# Shaping a nanobody against a cyanobacterial DUF1823 protein

A valine on the target, a cyanobacterial DUF1823 domain-containing protein, draws together side chains from the nanobody's framework and all its binding loops. Every structure and binding outcome here is computed, not measured.

Target sequence: MTDLPPLNADTIWAILNDTIDDTIANRLVCHYLGYDDKTVDPQWLEAYPDPPNFIESRPAVVKLTRSIPPENKQLLKEQLGFGGYKVDELVPRKTRRATMANWLLSYMQQNQIPL

Starting nanobody: QVQLVESGGGLVQAGDSLRLSCAASGRTLSNFIMAWFRQAPGKEREFVAAIRWSDGKTYYADSVRGRFTISKDNAKNTVNLRMNSLKSEDTAIYYCAAFEVEPLSDDGFLVSDDYWGQGTQVTVSS

Structure prediction before any mutation:
Amino acid sequence: MTDLPPLNADTIWAILNDTIDDTIANRLVCHYLGYDDKTVDPQWLEAYPDPPNFIESRPAVVKLTRSIPPENKQLLKEQLGFGGYKVDELVPRKTRRATMANWLLSYMQQNQIPL
Amino acid sequence: QVQLVESGGGLVQAGDSLRLSCAASGRTLSNFIMAWFRQAPGKEREFVAAIRWSDGKTYYADSVRGRFTISKDNAKNTVNLRMNSLKSEDTAIYYCAAFEVEPLSDDGFLVSDDYWGQGTQVTVSS
């Protein structure tokens, strides 16, 4: 399946606000990691020969977090004004979707994809 | 890696008190929020209480405010939850959680990693 939402600010907000389902959010990240066109880095393939599930796999989402450049770790705030989640919202499904959103926004900035 | 070990659960009667402890090891907690969540059978995991390690600021779910107290011990790297006036609806598995956080606002956070204990059962008989 290659019918994914466009990579833009509305899609990032849809991930943050839970208006796009887990499967679509996860496919989007895996698509831009290069799994669909087999351009994914060898170190990703060594750890995850098949596209990982970033919501269900803590090791996978930790690897994703650590791949975000340090200067891009606050892009959700800097680019979108996202204020973060409150402590009562810090369940893994929600926080891991936010990591996926942050990674996608970092990808957009690195590849000069407009918001 | 952070390892979390909960203790202090058990079977008690309504109106009783319990104290839960969570020992954290593996890393310094300076940029962490430590929390208790609970999960009753057939329900989603819900927030109970949290403490920000850096300054000790505490947070409580409405359902436990005034009855539960979260505290930390910096020297022992432990978080405690004193639960007073327990009710049958407090019956759940209680999970200690550690969130490595980046604050984006005063009370808004982005989590870079999450760690969870195995849980400790609290059962309140009516």

Numbering is sequential along each chain, not an antibody scheme. That valine, V87, meets binder I33, F47, A50, Y59 and F109, while CDR3 reaches across neighbouring target loops and helices. Each candidate is compared with the parent sequence, the best design so far. All substitutions are in the binder, in CDR3 unless noted.

## 1. Candidate F99K/F109Y

What does F99K/F109Y do to the interaction with the target?

Result: It tightens the predicted interaction and becomes the parent sequence. K99 keeps phenylalanine's contact with target L90 and adds a hydrogen bond to its backbone. Y109 retains the backbone pairing with target Y85 and contact with V87, and also reaches L90. These gains may outweigh binder L110 losing target A98, though neither substitution can be credited alone.

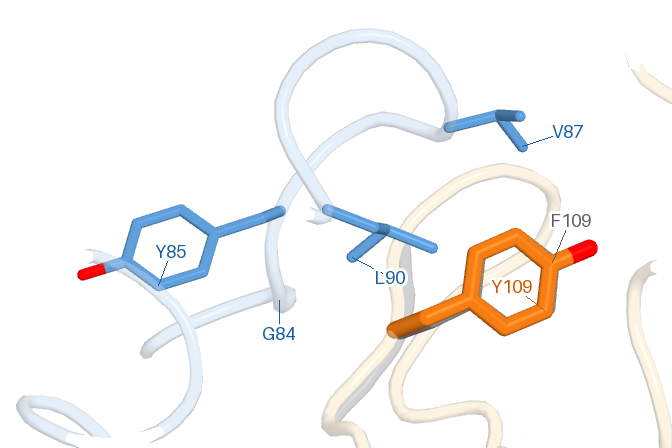
F109Y near target Y85, V87 and L90, with the old side chain gray, the new one orange and target residues blue. Throughout, dashed lines are the polar contacts of just the one model drawn; the text goes by what most predictions agree on, which may be fewer bonds.

## 2. Candidate S112D

What does S112D do to binding?

Result: It strengthens predicted binding and joins the parent sequence. Serine only grazes target T65, whereas aspartate rests against it. The closer fit may explain the gain, since no new salt bridge appears.

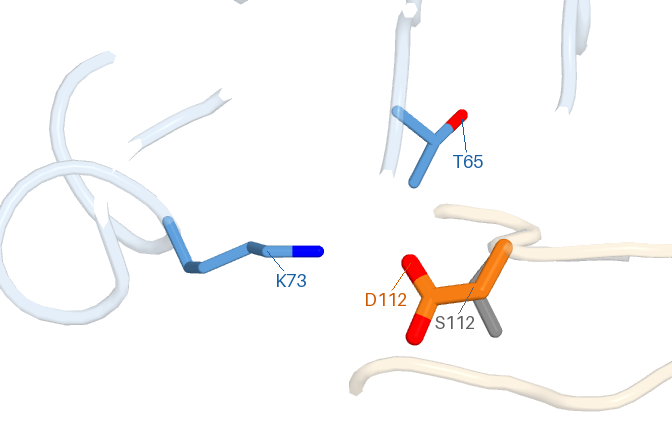
S112D near target T65 and K73.

## 3. Candidate Y59F/L104G/S105D

How does Y59F/L104G/S105D fare against the parent sequence?

Result: It fares far worse in prediction, with no reliable pose. In the parent, Y59 of CDR2 touches target V87, L104 lies against Q74 and F82 through G84, and S105 hydrogen-bonds to the G83 backbone. Losing leucine's nonpolar bulk could be costly, but the effects are inseparable.

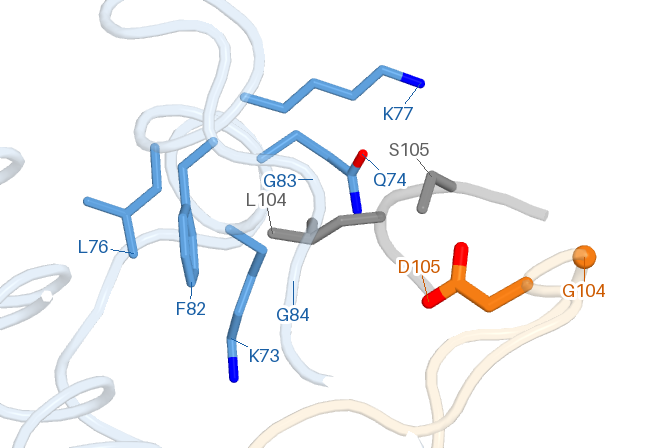
L104G/S105D laid onto the parent's pose, near target Q74, K77, F82 and G83.

## 4. Candidate S105H

Is S105H a good or bad idea for binding?

Result: A bad idea; predicted binding drops sharply. Histidine still touches target G83 but loses serine's hydrogen bond to its backbone. Binder P103 and L104 also release target Q74, and D112 leaves T65. A small hydroxyl side chain seems to fit this spot better than a ring.

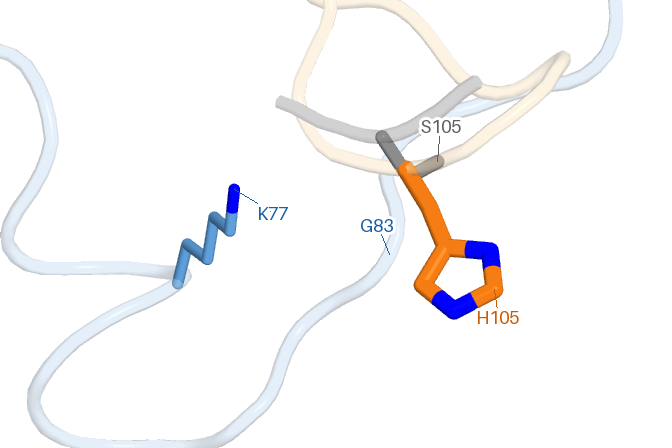
S105H near target K77 and G83.

## 5. Candidate D114T

Is D114T better, worse or the same for binding?

Result: Much worse, as modelled. Threonine preserves the backbone hydrogen bond to target R58 but cannot replace aspartate's salt bridge with R96. Framework residues F37 and W116 also lose target V91 and P92, suggesting that the charge pair steadies this side of the interface.

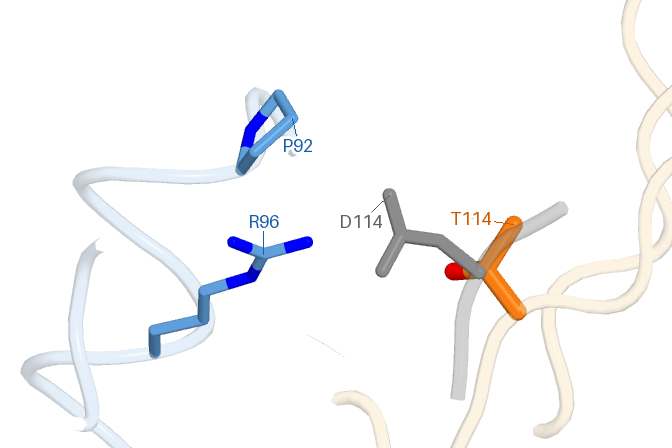
D114T near target P92 and R96.

## 6. Candidate P103I/Y109F/D114Y

What does P103I/Y109F/D114Y do to the interaction?

Result: It greatly loosens the predicted interaction, leaving no dependable pose. The parent's P103 hydrogen-bonds through its backbone to target Q74, and isoleucine lacks proline's rigidity. Y109F restores the starting residue, while D114Y removes the charge facing target R96. That lost charge is a plausible contributor, given D114T.

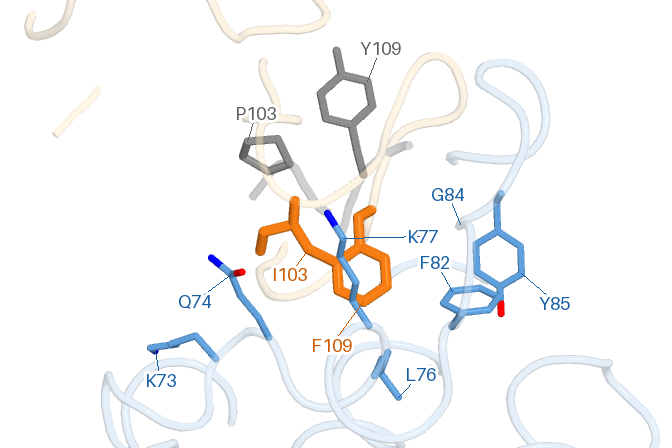
P103I/Y109F near target Q74, K77, F82 and Y85.

## 7. Candidate D114I

What does D114I do to binding?

Result: It weakens predicted binding severely. Isoleucine finds target V91 and P92 but gives up both the R96 salt bridge and the R58 hydrogen bond. Binder P103 and L104 also lose their hydrogen bonds to target Q74 and K77. Nonpolar contact apparently cannot replace the acid.

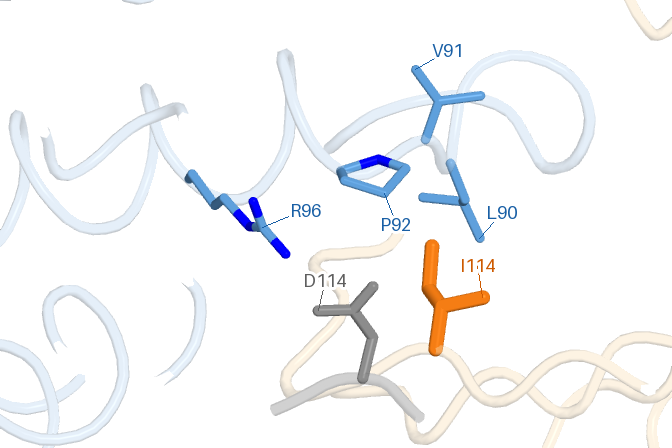
D114I near target V91, P92 and R96.

## 8. Candidate D107Q/V111H

How does D107Q/V111H compare with the parent sequence?

Result: It is predicted to fare far worse, and its placement is uncertain. The parent's D107 only brushes target Y85 and K86, while V111 nestles against L90 and T95. A larger, polar histidine may fit poorly there, although removing the charge at 107 could also matter.

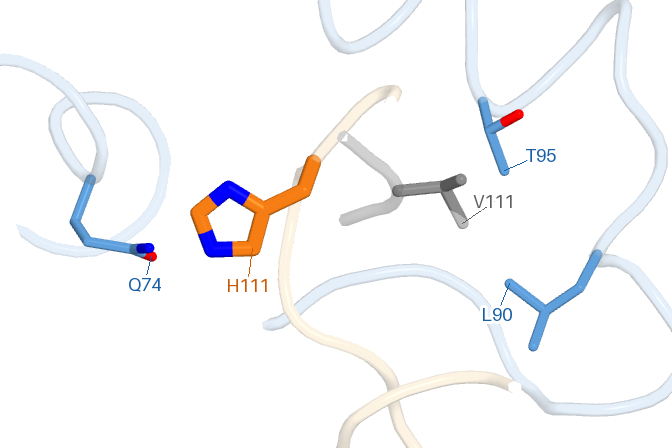
V111H near target Q74, L90 and T95.

## 9. Candidate L104T/Y109I/V111Y

Is L104T/Y109I/V111Y a good or bad idea?

Result: A bad idea; expected affinity falls steeply and no trustworthy pose emerges. Threonine shortens the side chain beside target F82, isoleucine removes the ring against V87 and L90, and tyrosine adds bulk beside T95. Any of these could spoil the fit.

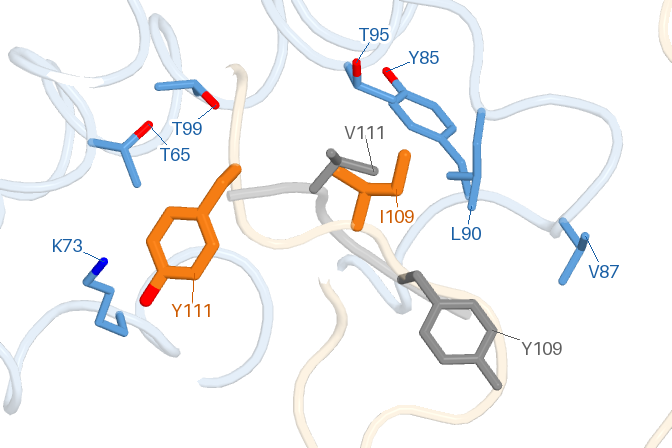
Y109I/V111Y laid onto the parent's pose, near target Y85, V87, L90 and T95.

## 10. Candidate Y59L/Y115G

Is Y59L/Y115G better, worse or the same?

Result: Far worse in prediction, without a convincing pose. In the parent, Y59 of CDR2 lies against target V87 and Y115 against R58. Aromatic rings offer broad surfaces to both valine and arginine, so losing either ring may contribute.

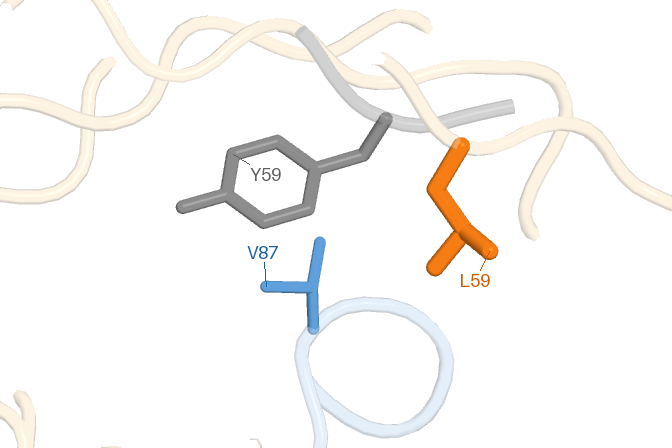
Y59L near target V87.

## 11. Candidate G108S/Y109I

What does G108S/Y109I do to the interaction?

Result: It loosens the modelled interaction substantially, and the pose is unresolved. The parent's G108 skims target G83 through Y85, next to Y109's backbone pairing with Y85. Serine may restrict the loop's shape, or isoleucine may poorly replace the ring against target V87 and L90.

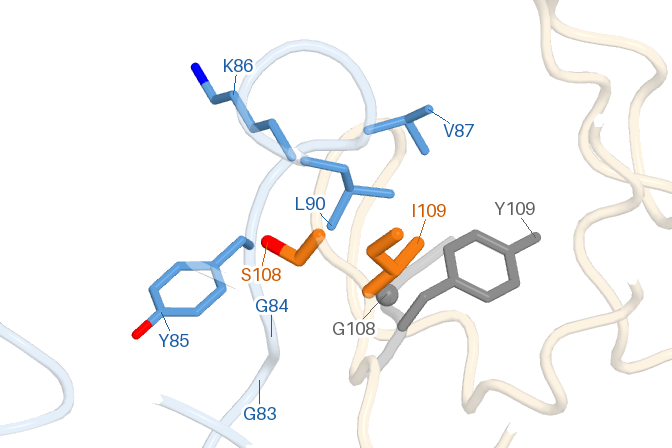
G108S/Y109I near target G84, Y85, V87 and L90.

## 12. Candidate E102T/G108F

What does E102T/G108F do to binding?

Result: It weakens predicted binding greatly. Threonine touches target Q74 without glutamate's hydrogen bond. Phenylalanine contacts target G84, Y85 and K86, which glycine scarcely reaches, and binder L110 gains F82. However, binder P103, L104 and S105 lose contacts with target Q74, G84 and G83, respectively. The added bulk may displace the loop, though neither substitution is isolated.

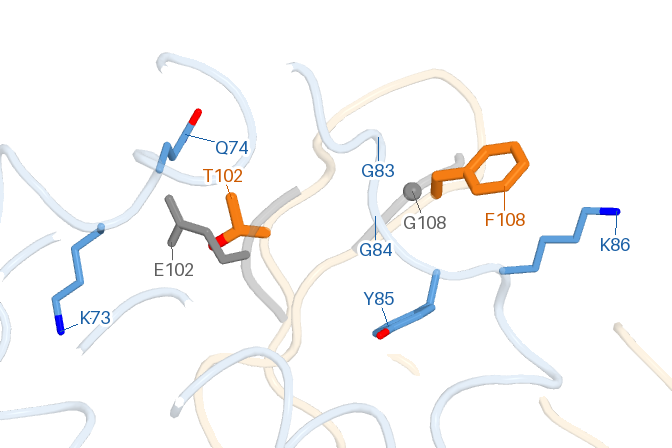
E102T/G108F near target Q74, G84, Y85 and K86.

## 13. Candidate K99G/E102N

How does K99G/E102N fare against the parent sequence?

Result: It fares much worse by prediction, yielding no credible pose. Glycine removes the lysine side chain that touches target L90 and bonds to its backbone. Asparagine shortens and neutralizes the side chain that bonds to target Q74. Their separate costs are unknown.

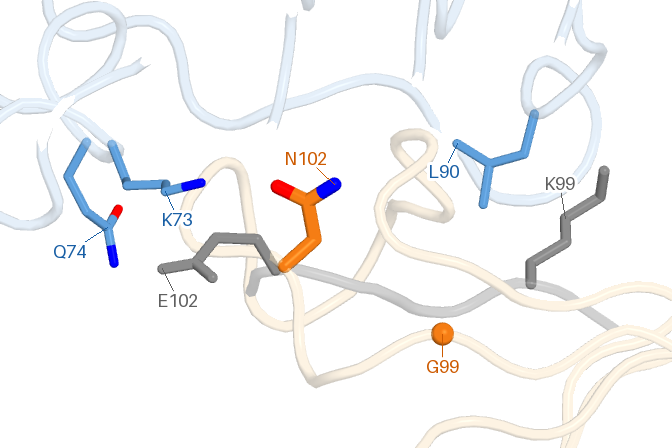
K99G/E102N near target K73, Q74 and L90.

## 14. Candidate Y109L

Is Y109L a good or bad idea for binding?

Result: A bad idea; computed affinity drops steeply. Leucine keeps the backbone pairing with target Y85 and contact with L90 but misses V87. Binder P103, D112 and D113 also lose their links to target Q74, T65 and R58, respectively. Both phenylalanine and tyrosine reach V87, suggesting that an aromatic ring helps seat the loop.

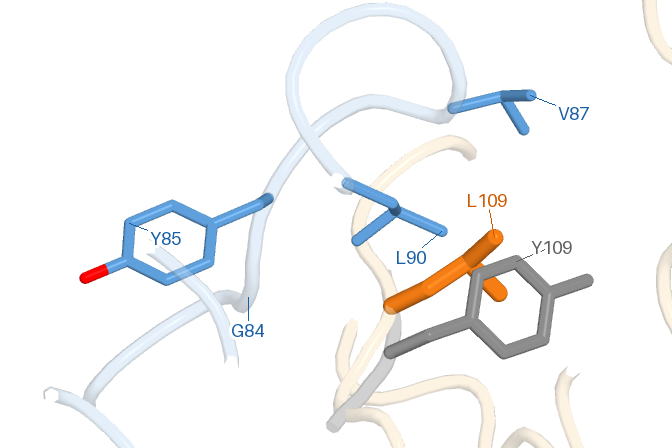
Y109L near target Y85, V87 and L90.

## 15. Candidate T28S/E102R/D114E

Is T28S/E102R/D114E better, worse or the same?

Result: Better in prediction, so these substitutions are kept. Position 28, in CDR1, makes no steady contact before or after. R102 trades glutamate's hydrogen bond to target Q74 for bonds to target N102 and the K73 backbone, and rests against K73 despite their like charges. E114 preserves the R96 salt bridge and R58 hydrogen bond while adding contact with target P92. The longer side chains may help, but their contributions cannot be separated.

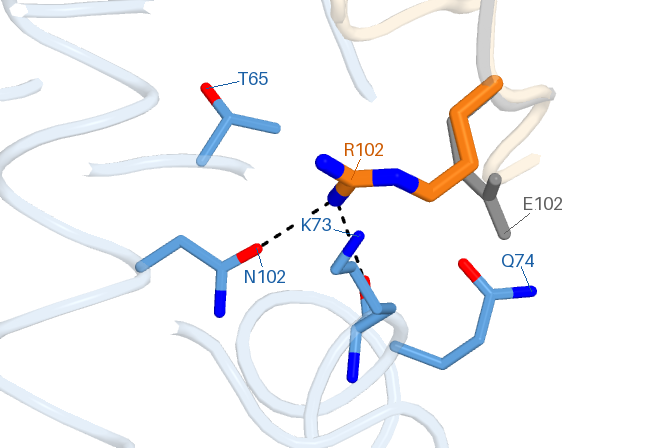
E102R near target K73, Q74 and N102.

## The best design

The best design carries T28S/F99K/E102R/F109Y/S112D/D114E. It is predicted to bind far better than the start, with a confidently modelled interface.

Final nanobody: QVQLVESGGGLVQAGDSLRLSCAASGRSLSNFIMAWFRQAPGKEREFVAAIRWSDGKTYYADSVRGRFTISKDNAKNTVNLRMNSLKSEDTAIYYCAAKEVRPLSDDGYLVDDEYWGQGTQVTVSS

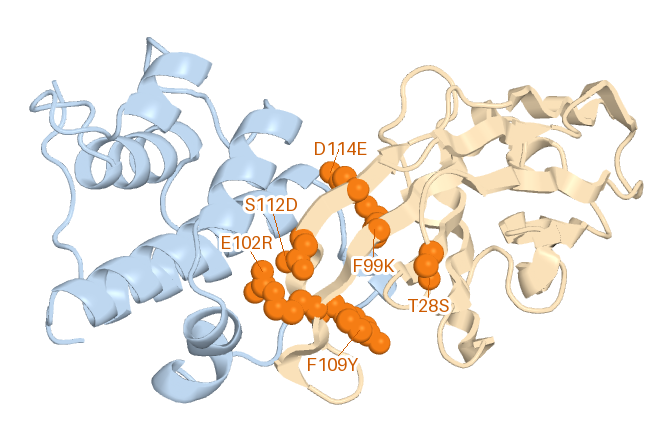
The final complex, with the target pale blue, the binder pale orange and side chains that differ from the start as orange spheres.

## What this target wants

The predictions favor an aromatic ring at binder position 109 against target V87 and L90, with its backbone paired to Y85. They also favor an acid at 114 facing target R96, a small hydrogen-bonding serine at 105 beside target G83, and aspartate at 112 against target T65.

Evidence from combined substitutions is less direct. It supports keeping binder L104 and V111 for nonpolar fit, Y59 and Y115 for their rings, and a compact G108, with K99 and R102 reaching target backbone. Binder I33, F37, F47, L110 and W116 add nonpolar contact and D113 pairs with target R58, but these positions are untested.

The predictions argue against neutralizing binder position 114, replacing the ring at 109 with an aliphatic chain, or putting histidine at 105. Extra contacts appear to help only when the existing ones largely survive.